A binding site that mixes charged, polar and greasy side chains poses a chemical problem: covering the greasy parts pays only if the charges buried along with them find partners. Here an antibody Fv faces such a surface on the pre-mRNA-splicing helicase BRR2, possibly a single domain of it, from the Fusarium incarnatum-equiseti species complex. All structures and binding effects are computed, not measured, and may be mistaken.

Target: MEDITYRPRTAATRAIFDSIITIVANNLGDVPHEVVCSTADAVLEYLKDDNIKGLDKKREVDDILGVTLRPKQWNGLVALGKKITDYGAQDDDENNSTA

Starting design: VH: DVQLKQSGSSLVQPSQSLSVTCTVSGFTSTKYEVHWVRQSPGKGLEWLGVIDFNGNTDYNAAFISRLSITKDNSKSQVFFKMNSLQARDTAIYYCARNYGGPYPIRGMYYWGQGTSVTVSS VL: DIQVTQTPSSLSASLGGKVTITCKTSQDVSKFLAWYQHKPGKGPRLLIHYTSILGPGIPSRFSGSGSGRDYSFSISNLEPEDIATYYCLQDLDAATFGGGTKLEIK

Predicted complex (target, then binder):
Amino acid sequence: MEDITYRPRTAATRAIFDSIITIVANNLGDVPHEVVCSTADAVLEYLKDDNIKGLDKKREVDDILGVTLRPKQWNGLVALGKKITDYGAQDDDENNSTA
Amino acid sequence: DVQLKQSGSSLVQPSQSLSVTCTVSGFTSTKYEVHWVRQSPGKGLEWLGVIDFNGNTDYNAAFISRLSITKDNSKSQVFFKMNSLQARDTAIYYCARNYGGPYPIRGMYYWGQGTSVTVSS
Amino acid sequence: DIQVTQTPSSLSASLGGKVTITCKTSQDVSKFLAWYQHKPGKGPRLLIHYTSILGPGIPSRFSGSGSGRDYSFSISNLEPEDIATYYCLQDLDAATFGGGTKLEIK
Repeated sequence: MEDITYRPRTAATRAIFDSIITIVANNLGDVPHEVVCSTADAVLEYLKDDNIKGLDKKREVDDILGVTLRPKQWNGLVALGKKITDYGAQDDDENNSTA
Repeated sequence: DVQLKQSGSSLVQPSQSLSVTCTVSGFTSTKYEVHWVRQSPGKGLEWLGVIDFNGNTDYNAAFISRLSITKDNSKSQVFFKMNSLQARDTAIYYCARNYGGPYPIRGMYYWGQGTSVTVSS
Repeated sequence: DIQVTQTPSSLSASLGGKVTITCKTSQDVSKFLAWYQHKPGKGPRLLIHYTSILGPGIPSRFSGSGSGRDYSFSISNLEPEDIATYYCLQDLDAATFGGGTKLEIK
């Protein structure tokens, strides 16, 4: 099975992704850091998907996290996903990981 | 079915603390959050705070200096403590939980029976 | 915290009629606004969440709309069971109830 793993290429996109990791960590609780990072990758994938909208998108992210995100956290994640898309379009297109 | 049962003090002296325990029972497929709300004759409903499944809290700014919400997931219990009560804090205090089911329902869906709290003047 | 102004504070209406209640928030709440019914001696009841989505088992004569800072709630075909106090709630950031609207039916 092949996964697309986000690898930030700039200080700005790294800081944005670290913010996503922090929100995910706070909602997963006490799990290994590797699980937090892979979960953050999956969350970012849904945040960037323009074909899923509104509460349906939130439900998919809630399912990945295993909790119901409070709306403020959800709006924060949405904003971070938009920021990382705006800053890191080249990072997303330059996938160095083996498929 | 989900049930919330409240226990704790109901008659409080001025300047004392209120402690209420909310015990959540029934079948649930998701992790849930618990809110606290009070109803007073003069102000209607007031939201007091919330604790999520992982222990993260958020509070009404007017109460944050004297309110603490904690929990024990192993017992499915949430603990509400409010300090420095005065006569104006006389109210019915509720715990409430989100739906947490497969449908995308937001809001406080399941409610405890209420704890009537009187602060003598 | 986000301020919520609910109007009117009371209403009187006839059976079979329609009423509308409004809530204005101090900032955009991204449609995270709900409506609750509260009757004496009972806990509150969720009617509408996310601006316009009916709660389970809630009749379609209840409706909600709005966006940004301005939200409305309506009850059509009023029935005697609708005598209650109604509250909006924003839950985008913390949560804030509106001041309530007491509904009487003559």

Numbering runs sequentially along each chain and follows no antibody scheme. Antibody residues are marked HC (heavy chain) or LC (light chain), and unmarked residues belong to the target. Each variant is made from, and compared with, the best design so far. The starting design cannot be placed reliably on the target, so its contacts are unknown.

## Variant 1: LC D93L

What happens when an aspartate in CDR-L3 gives way to a greasy leucine?

Result: The predicted effect is negative. The acid may be useful, but no reliable contacts show why.

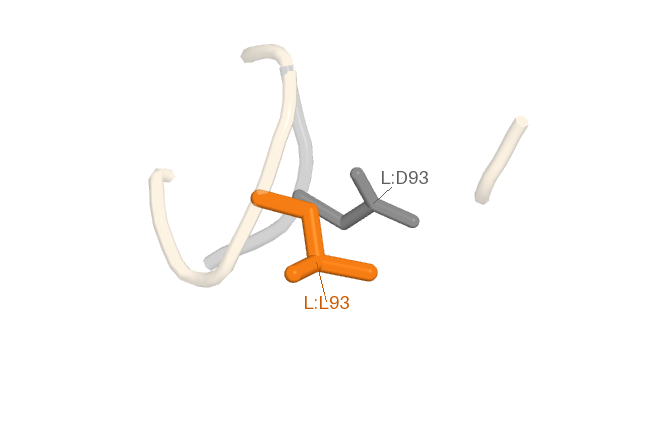
LC D93L, with no target residue near enough to draw; close-ups show the old side chain in gray, the new in orange and target residues in blue. The close-ups each come from a single predicted structure, whose polar contacts are dashed; only those that persist from model to model count as bonds in the text.

## Variant 2: HC P102R

How does CDR-H3 respond to a flexible, positive arginine in place of a rigid proline?

Result: Predicted binding is about the same, and the placement stays uncertain. The mutation is not kept.

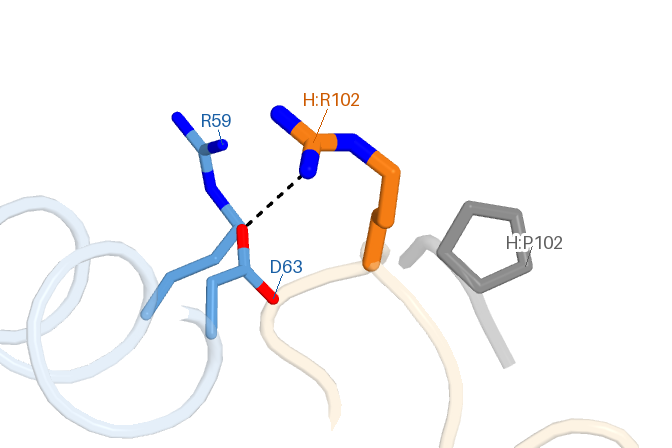
HC P102R with target R59 and D63.

## Variant 3: HC H35P/D52N and LC Y50F/D93N

This set puts proline in CDR-H1, neutralizes acids in CDR-H2 and CDR-L3, and removes a hydroxyl from CDR-L2. What is the net effect?

Result: The combination is computed to be unfavorable. No single mutation can be blamed.

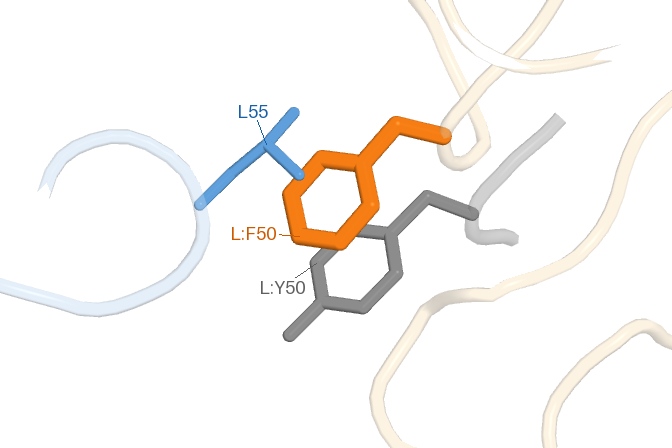
LC Y50F with target L55.

## Variant 4: HC E33Q

Glutamine keeps the shape of this CDR-H1 glutamate but drops its charge. Does that matter?

Result: The variant is predicted to bind more weakly. This suggests a role for the charge, though no partner can be assigned.

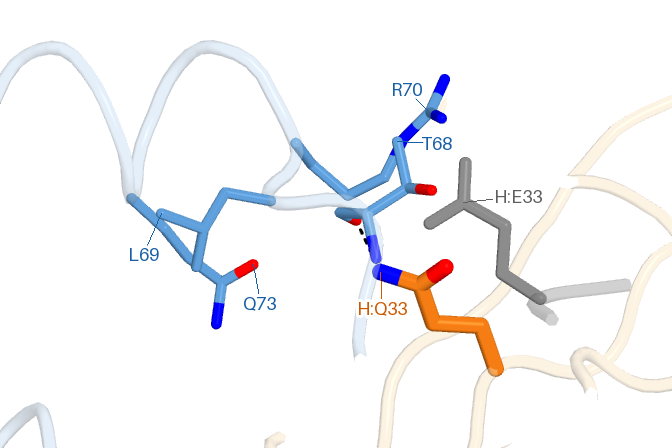
HC E33Q with target T68, L69, R70 and Q73.

## Variant 5: LC Y50A

What follows from trimming a CDR-L2 tyrosine to a methyl group?

Result: The change is computed to be unfavorable. The ring may offer useful surface, but its contacts are unknown.

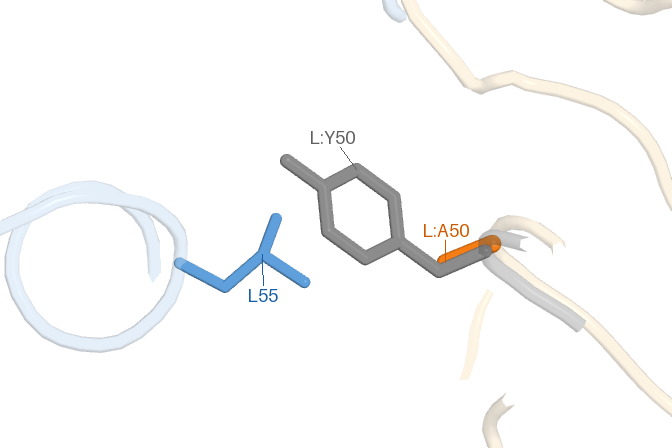
LC Y50A with target L55.

## Variant 6: HC N54F/P102A and LC D91W/L92R

CDR-H2 and CDR-L3 each gain an aromatic, CDR-L3 also gains an arginine, and CDR-H3 loses a proline. How does the design fare?

Result: The predicted effect is negative, with no dependable structure to separate the causes.

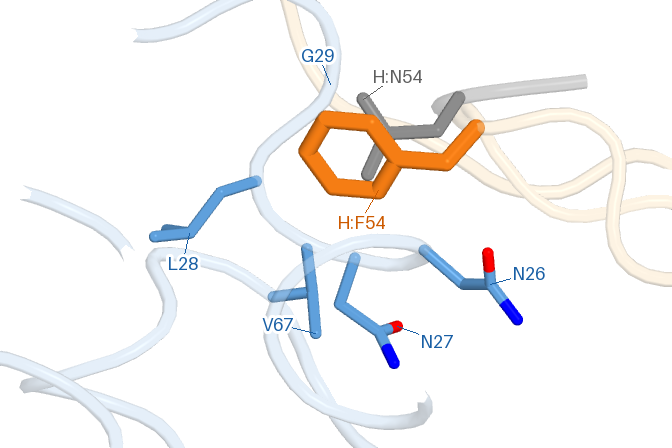
HC N54F with target N26, N27, L28 and V67.

## Variant 7: LC S30P

Proline restricts the backbone and removes a hydrogen-bond donor. How does it suit this serine's place in CDR-L1?

Result: The variant is predicted to bind more weakly, for reasons the uncertain structure does not reveal.

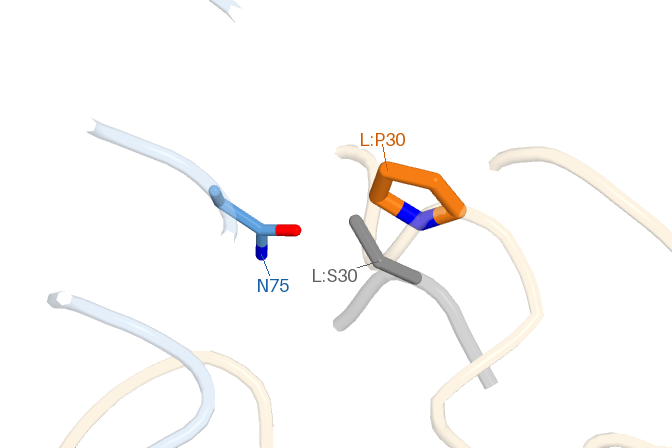
LC S30P with target N75.

## Variant 8: HC K31D/D58T and LC S30D/Y50S

Both CDR1 loops gain an acid, CDR-H2 loses one, and the CDR-L2 tyrosine shrinks to serine. What do these do together?

Result: The set is computed to be unfavorable. Losing the tyrosine ring could contribute, as in variant 5.

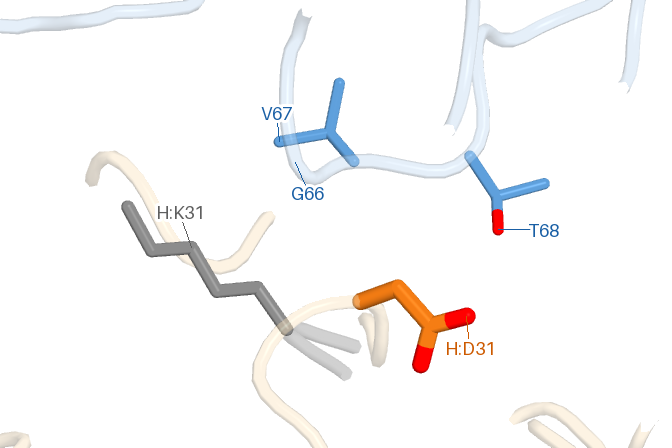
HC K31D with target G66, V67 and T68.

## Variant 9: HC V50I

What does one extra carbon do to this branched CDR-H2 side chain?

Result: The predicted effect is roughly neutral, and the starting design remains the best so far.

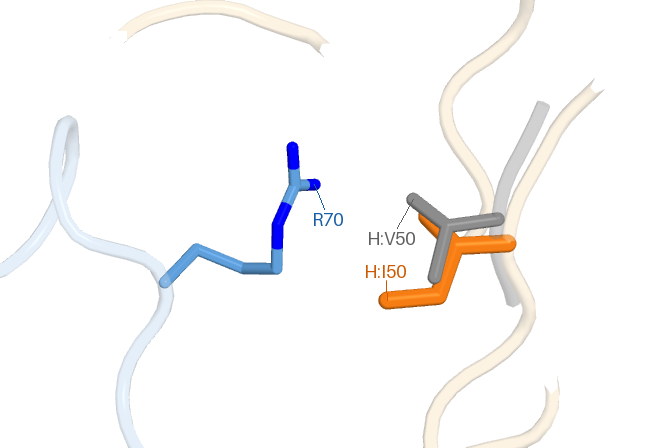
HC V50I with target R70.

## Variant 10: LC F32W

Tryptophan has a broader ring system than this CDR-L1 phenylalanine, plus an NH group. What difference does that make?

Result: The variant is predicted to bind more tightly, and the complex now takes a well-defined arrangement. LC W32 lies against L55, K58 and P71 and hydrogen-bonds to N75. The indole probably suits this spot because it can cover nonpolar carbon while satisfying a polar neighbor. This becomes the best design so far.

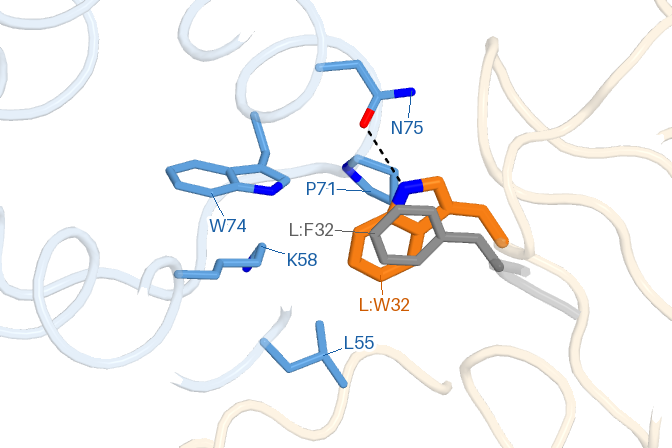
LC F32W with target L55, K58, P71, W74 and N75.

## Variant 11: HC K31S

HC K31, in CDR-H1, rests against V67. What if a short serine takes its place?

Result: Predicted binding is essentially unchanged. The serine hydrogen-bonds to the G66 backbone, and the HC P102 backbone gains a hydrogen bond to R59. These may simply offset the lost V67 contact. The lysine stays.

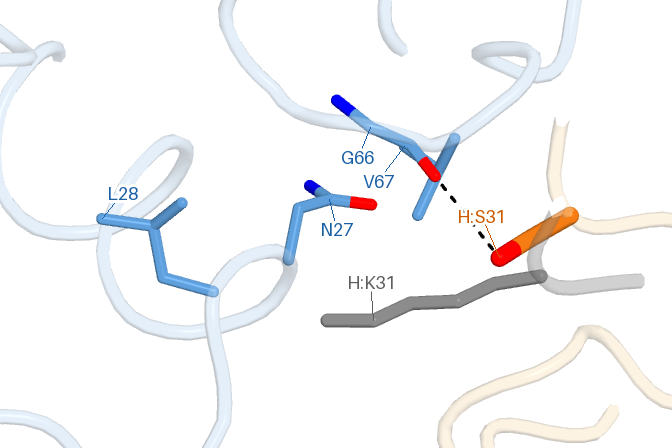
HC K31S with target N27, L28, G66 and V67.

## Variant 12: HC P104L

HC P104, in CDR-H3, touches R59. How does leucine, also nonpolar but larger and more flexible, compare?

Result: The predicted effect is negative, and the antibody's placement becomes uncertain. Proline may hold the loop in a shape that fits the target.

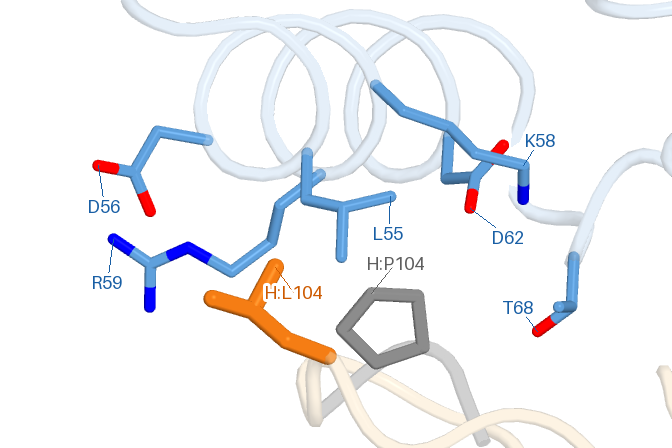
HC P104L with target L55, K58, R59 and D62.

## Variant 13: LC D91K

LC D91, in CDR-L3, only grazes P71. What does reversing its charge do?

Result: The mutation is computed to be strongly unfavorable, and no reliable complex remains. So light a contact does not explain this. Lysine might be repelled by nearby R70 and K72, or might disturb the antibody's own loops.

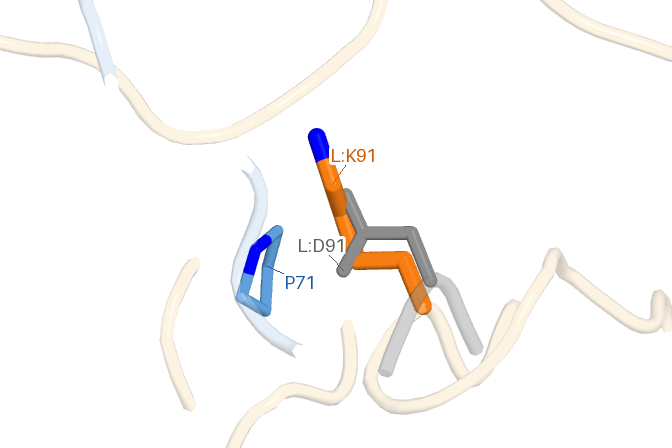
LC D91K with target P71.

## Variant 14: LC D93R

LC D93 lies against K72 and forms a salt bridge with it. What happens with arginine here?

Result: The variant is predicted to bind far more weakly and loses its defined placement. An attractive pair has probably become a repulsive one. A need for the acid would also fit the losses with leucine in variant 1 and, less directly, asparagine in variant 3.

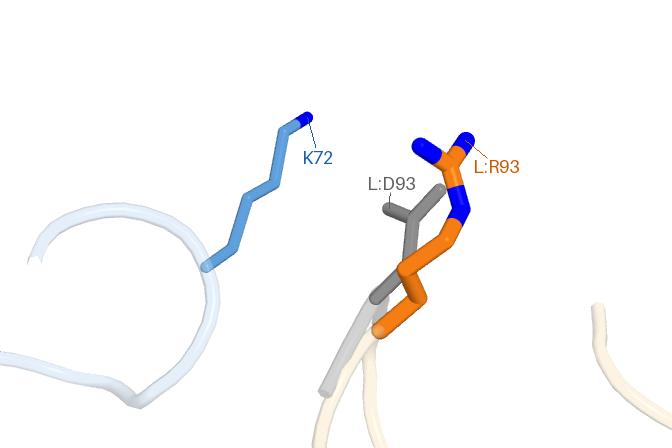
LC D93R with target K72.

## Variant 15: HC R106Y

HC R106, in CDR-H3, sits against R70 and P71. How does a neutral aromatic fare in its place?

Result: The predicted effect is strongly positive. HC Y106 settles against L55, K58 and T68, and HC V50 gains contact with R70. The likely benefit is twofold: a positive charge leaves the side of R70, and a ring covers more of the patch beside LC W32. The mutation is carried forward.

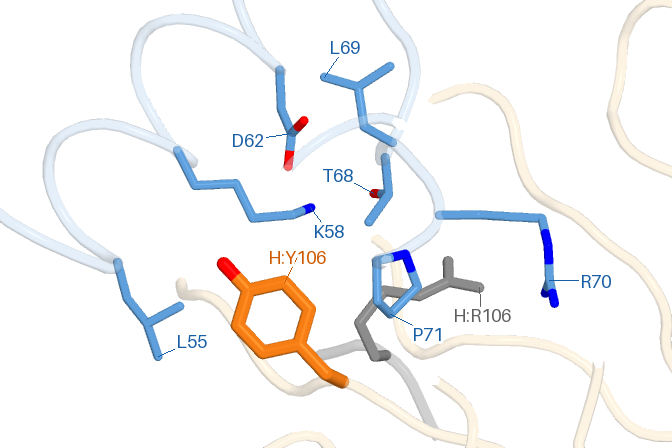
HC R106Y with target L55, K58, T68, R70 and P71.

## Variant 16: HC K31R/E33D/N56D and LC L92N

HC K31 touches V67, HC E33 forms a salt bridge with R70, and HC N56 in CDR-H2 hydrogen-bonds to the N26 backbone. LC L92 contacts P71 and N75 and shares a backbone hydrogen bond with K72. What comes of changing all four?

Result: The set is computed to be favorable, and the antibody shifts on the target. HC R31 keeps the V67 contact and hydrogen-bonds to the backbone of N27 and L28. The shorter HC D33 still touches R70, but HC D52 now makes the salt bridge and also hydrogen-bonds to Q73. HC D56 only brushes R70 and Q73, LC N92 hydrogen-bonds to N75, and HC F53 meets N27.

In exchange, HC N54 loses a hydrogen bond to the N27 backbone, HC Y106 leaves K58, and LC D93 gives up its packing against K72 while keeping the salt bridge. The new polar network plausibly outweighs these losses, though no one mutation can take the credit. All four are kept.

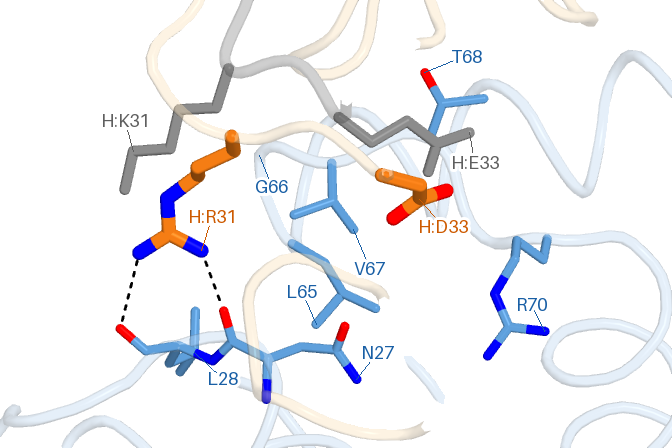
HC K31R/E33D with target N27, L28, V67 and R70.

## Variant 17: HC P102Y/Y106H and LC Y50D/N92F

HC P102 nestles against D62, D63 and G66, and HC Y106 against L55 and T68. LC Y50 also touches L55, while LC N92 hydrogen-bonds to N75. How does replacing them together play out?

Result: The variant is predicted to bind much more weakly, with no trustworthy placement. Both tyrosines covering L55 become more polar residues, a hydrogen-bonding amide goes, and CDR-H3 loses a proline. Any of these could be responsible.

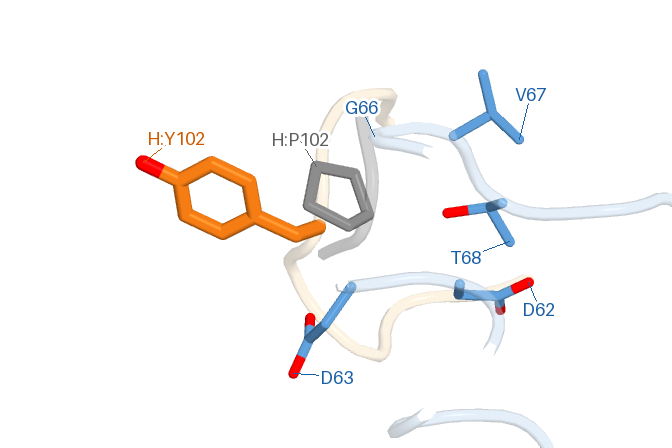
HC P102Y with target D62, D63, G66, V67 and T68.

## Variant 18: HC P102R

The mutation from variant 2 returns, now with HC P102 against D62, D63 and G66. What does arginine do beside these two acids?

Result: The predicted effect is negative. HC R102 pairs with neither acid and only skims R59, while HC G101 and HC Y103 lose backbone hydrogen bonds to T68. Proline probably shapes the loop for those bonds. In variant 2, there may have been no settled interface to disrupt.

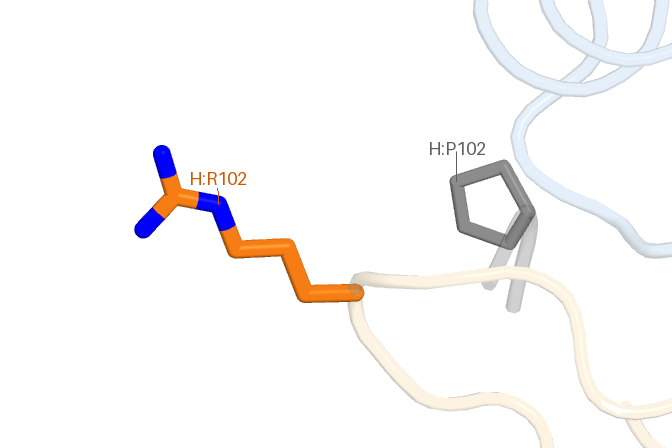
HC P102R, with no target residue near enough to draw.

## What the target wants

The best design overall is variant 16, which carries HC K31R/E33D/N56D/R106Y and LC F32W/L92N. It is predicted to bind far more tightly than the start, through a well-defined interface.

Final design: VH: DVQLKQSGSSLVQPSQSLSVTCTVSGFTSTRYDVHWVRQSPGKGLEWLGVIDFNGDTDYNAAFISRLSITKDNSKSQVFFKMNSLQARDTAIYYCARNYGGPYPIYGMYYWGQGTSVTVSS VL: DIQVTQTPSSLSASLGGKVTITCKTSQDVSKWLAWYQHKPGKGPRLLIHYTSILGPGIPSRFSGSGSGRDYSFSISNLEPEDIATYYCLQDNDAATFGGGTKLEIK

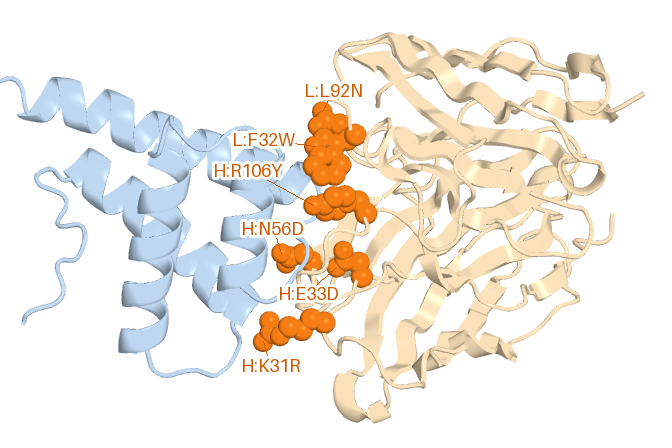
The final complex, with the target in pale blue, the antibody in pale orange and side chains that differ from the start as orange spheres.

The predictions favor aromatic cover around L55, supplied by LC W32, LC Y50 and HC Y106. The tryptophan and the HC tyrosine have the clearest support, since each brought a gain alone.

At the target's basic residues they favor acids: HC D52 for R70, with HC D33 alongside, and HC D58 and LC D93 for K72. In CDR-H3 they favor prolines at HC 102 and 104, with the neighboring backbone free to hydrogen-bond to T68. At the edges, HC R31 and LC N92 provide hydrogen bonds and HC F53 covers N27 and V67, though these roles are not isolated and HC 31 also tolerates serine.

The predictions argue against positive charge at LC 91, LC 93 and HC 106, against neutralizing HC 33, and against stripping the ring from LC Y50. They also discourage trading a CDR-H3 proline for a larger side chain, even when a nearby target charge looks like a partner.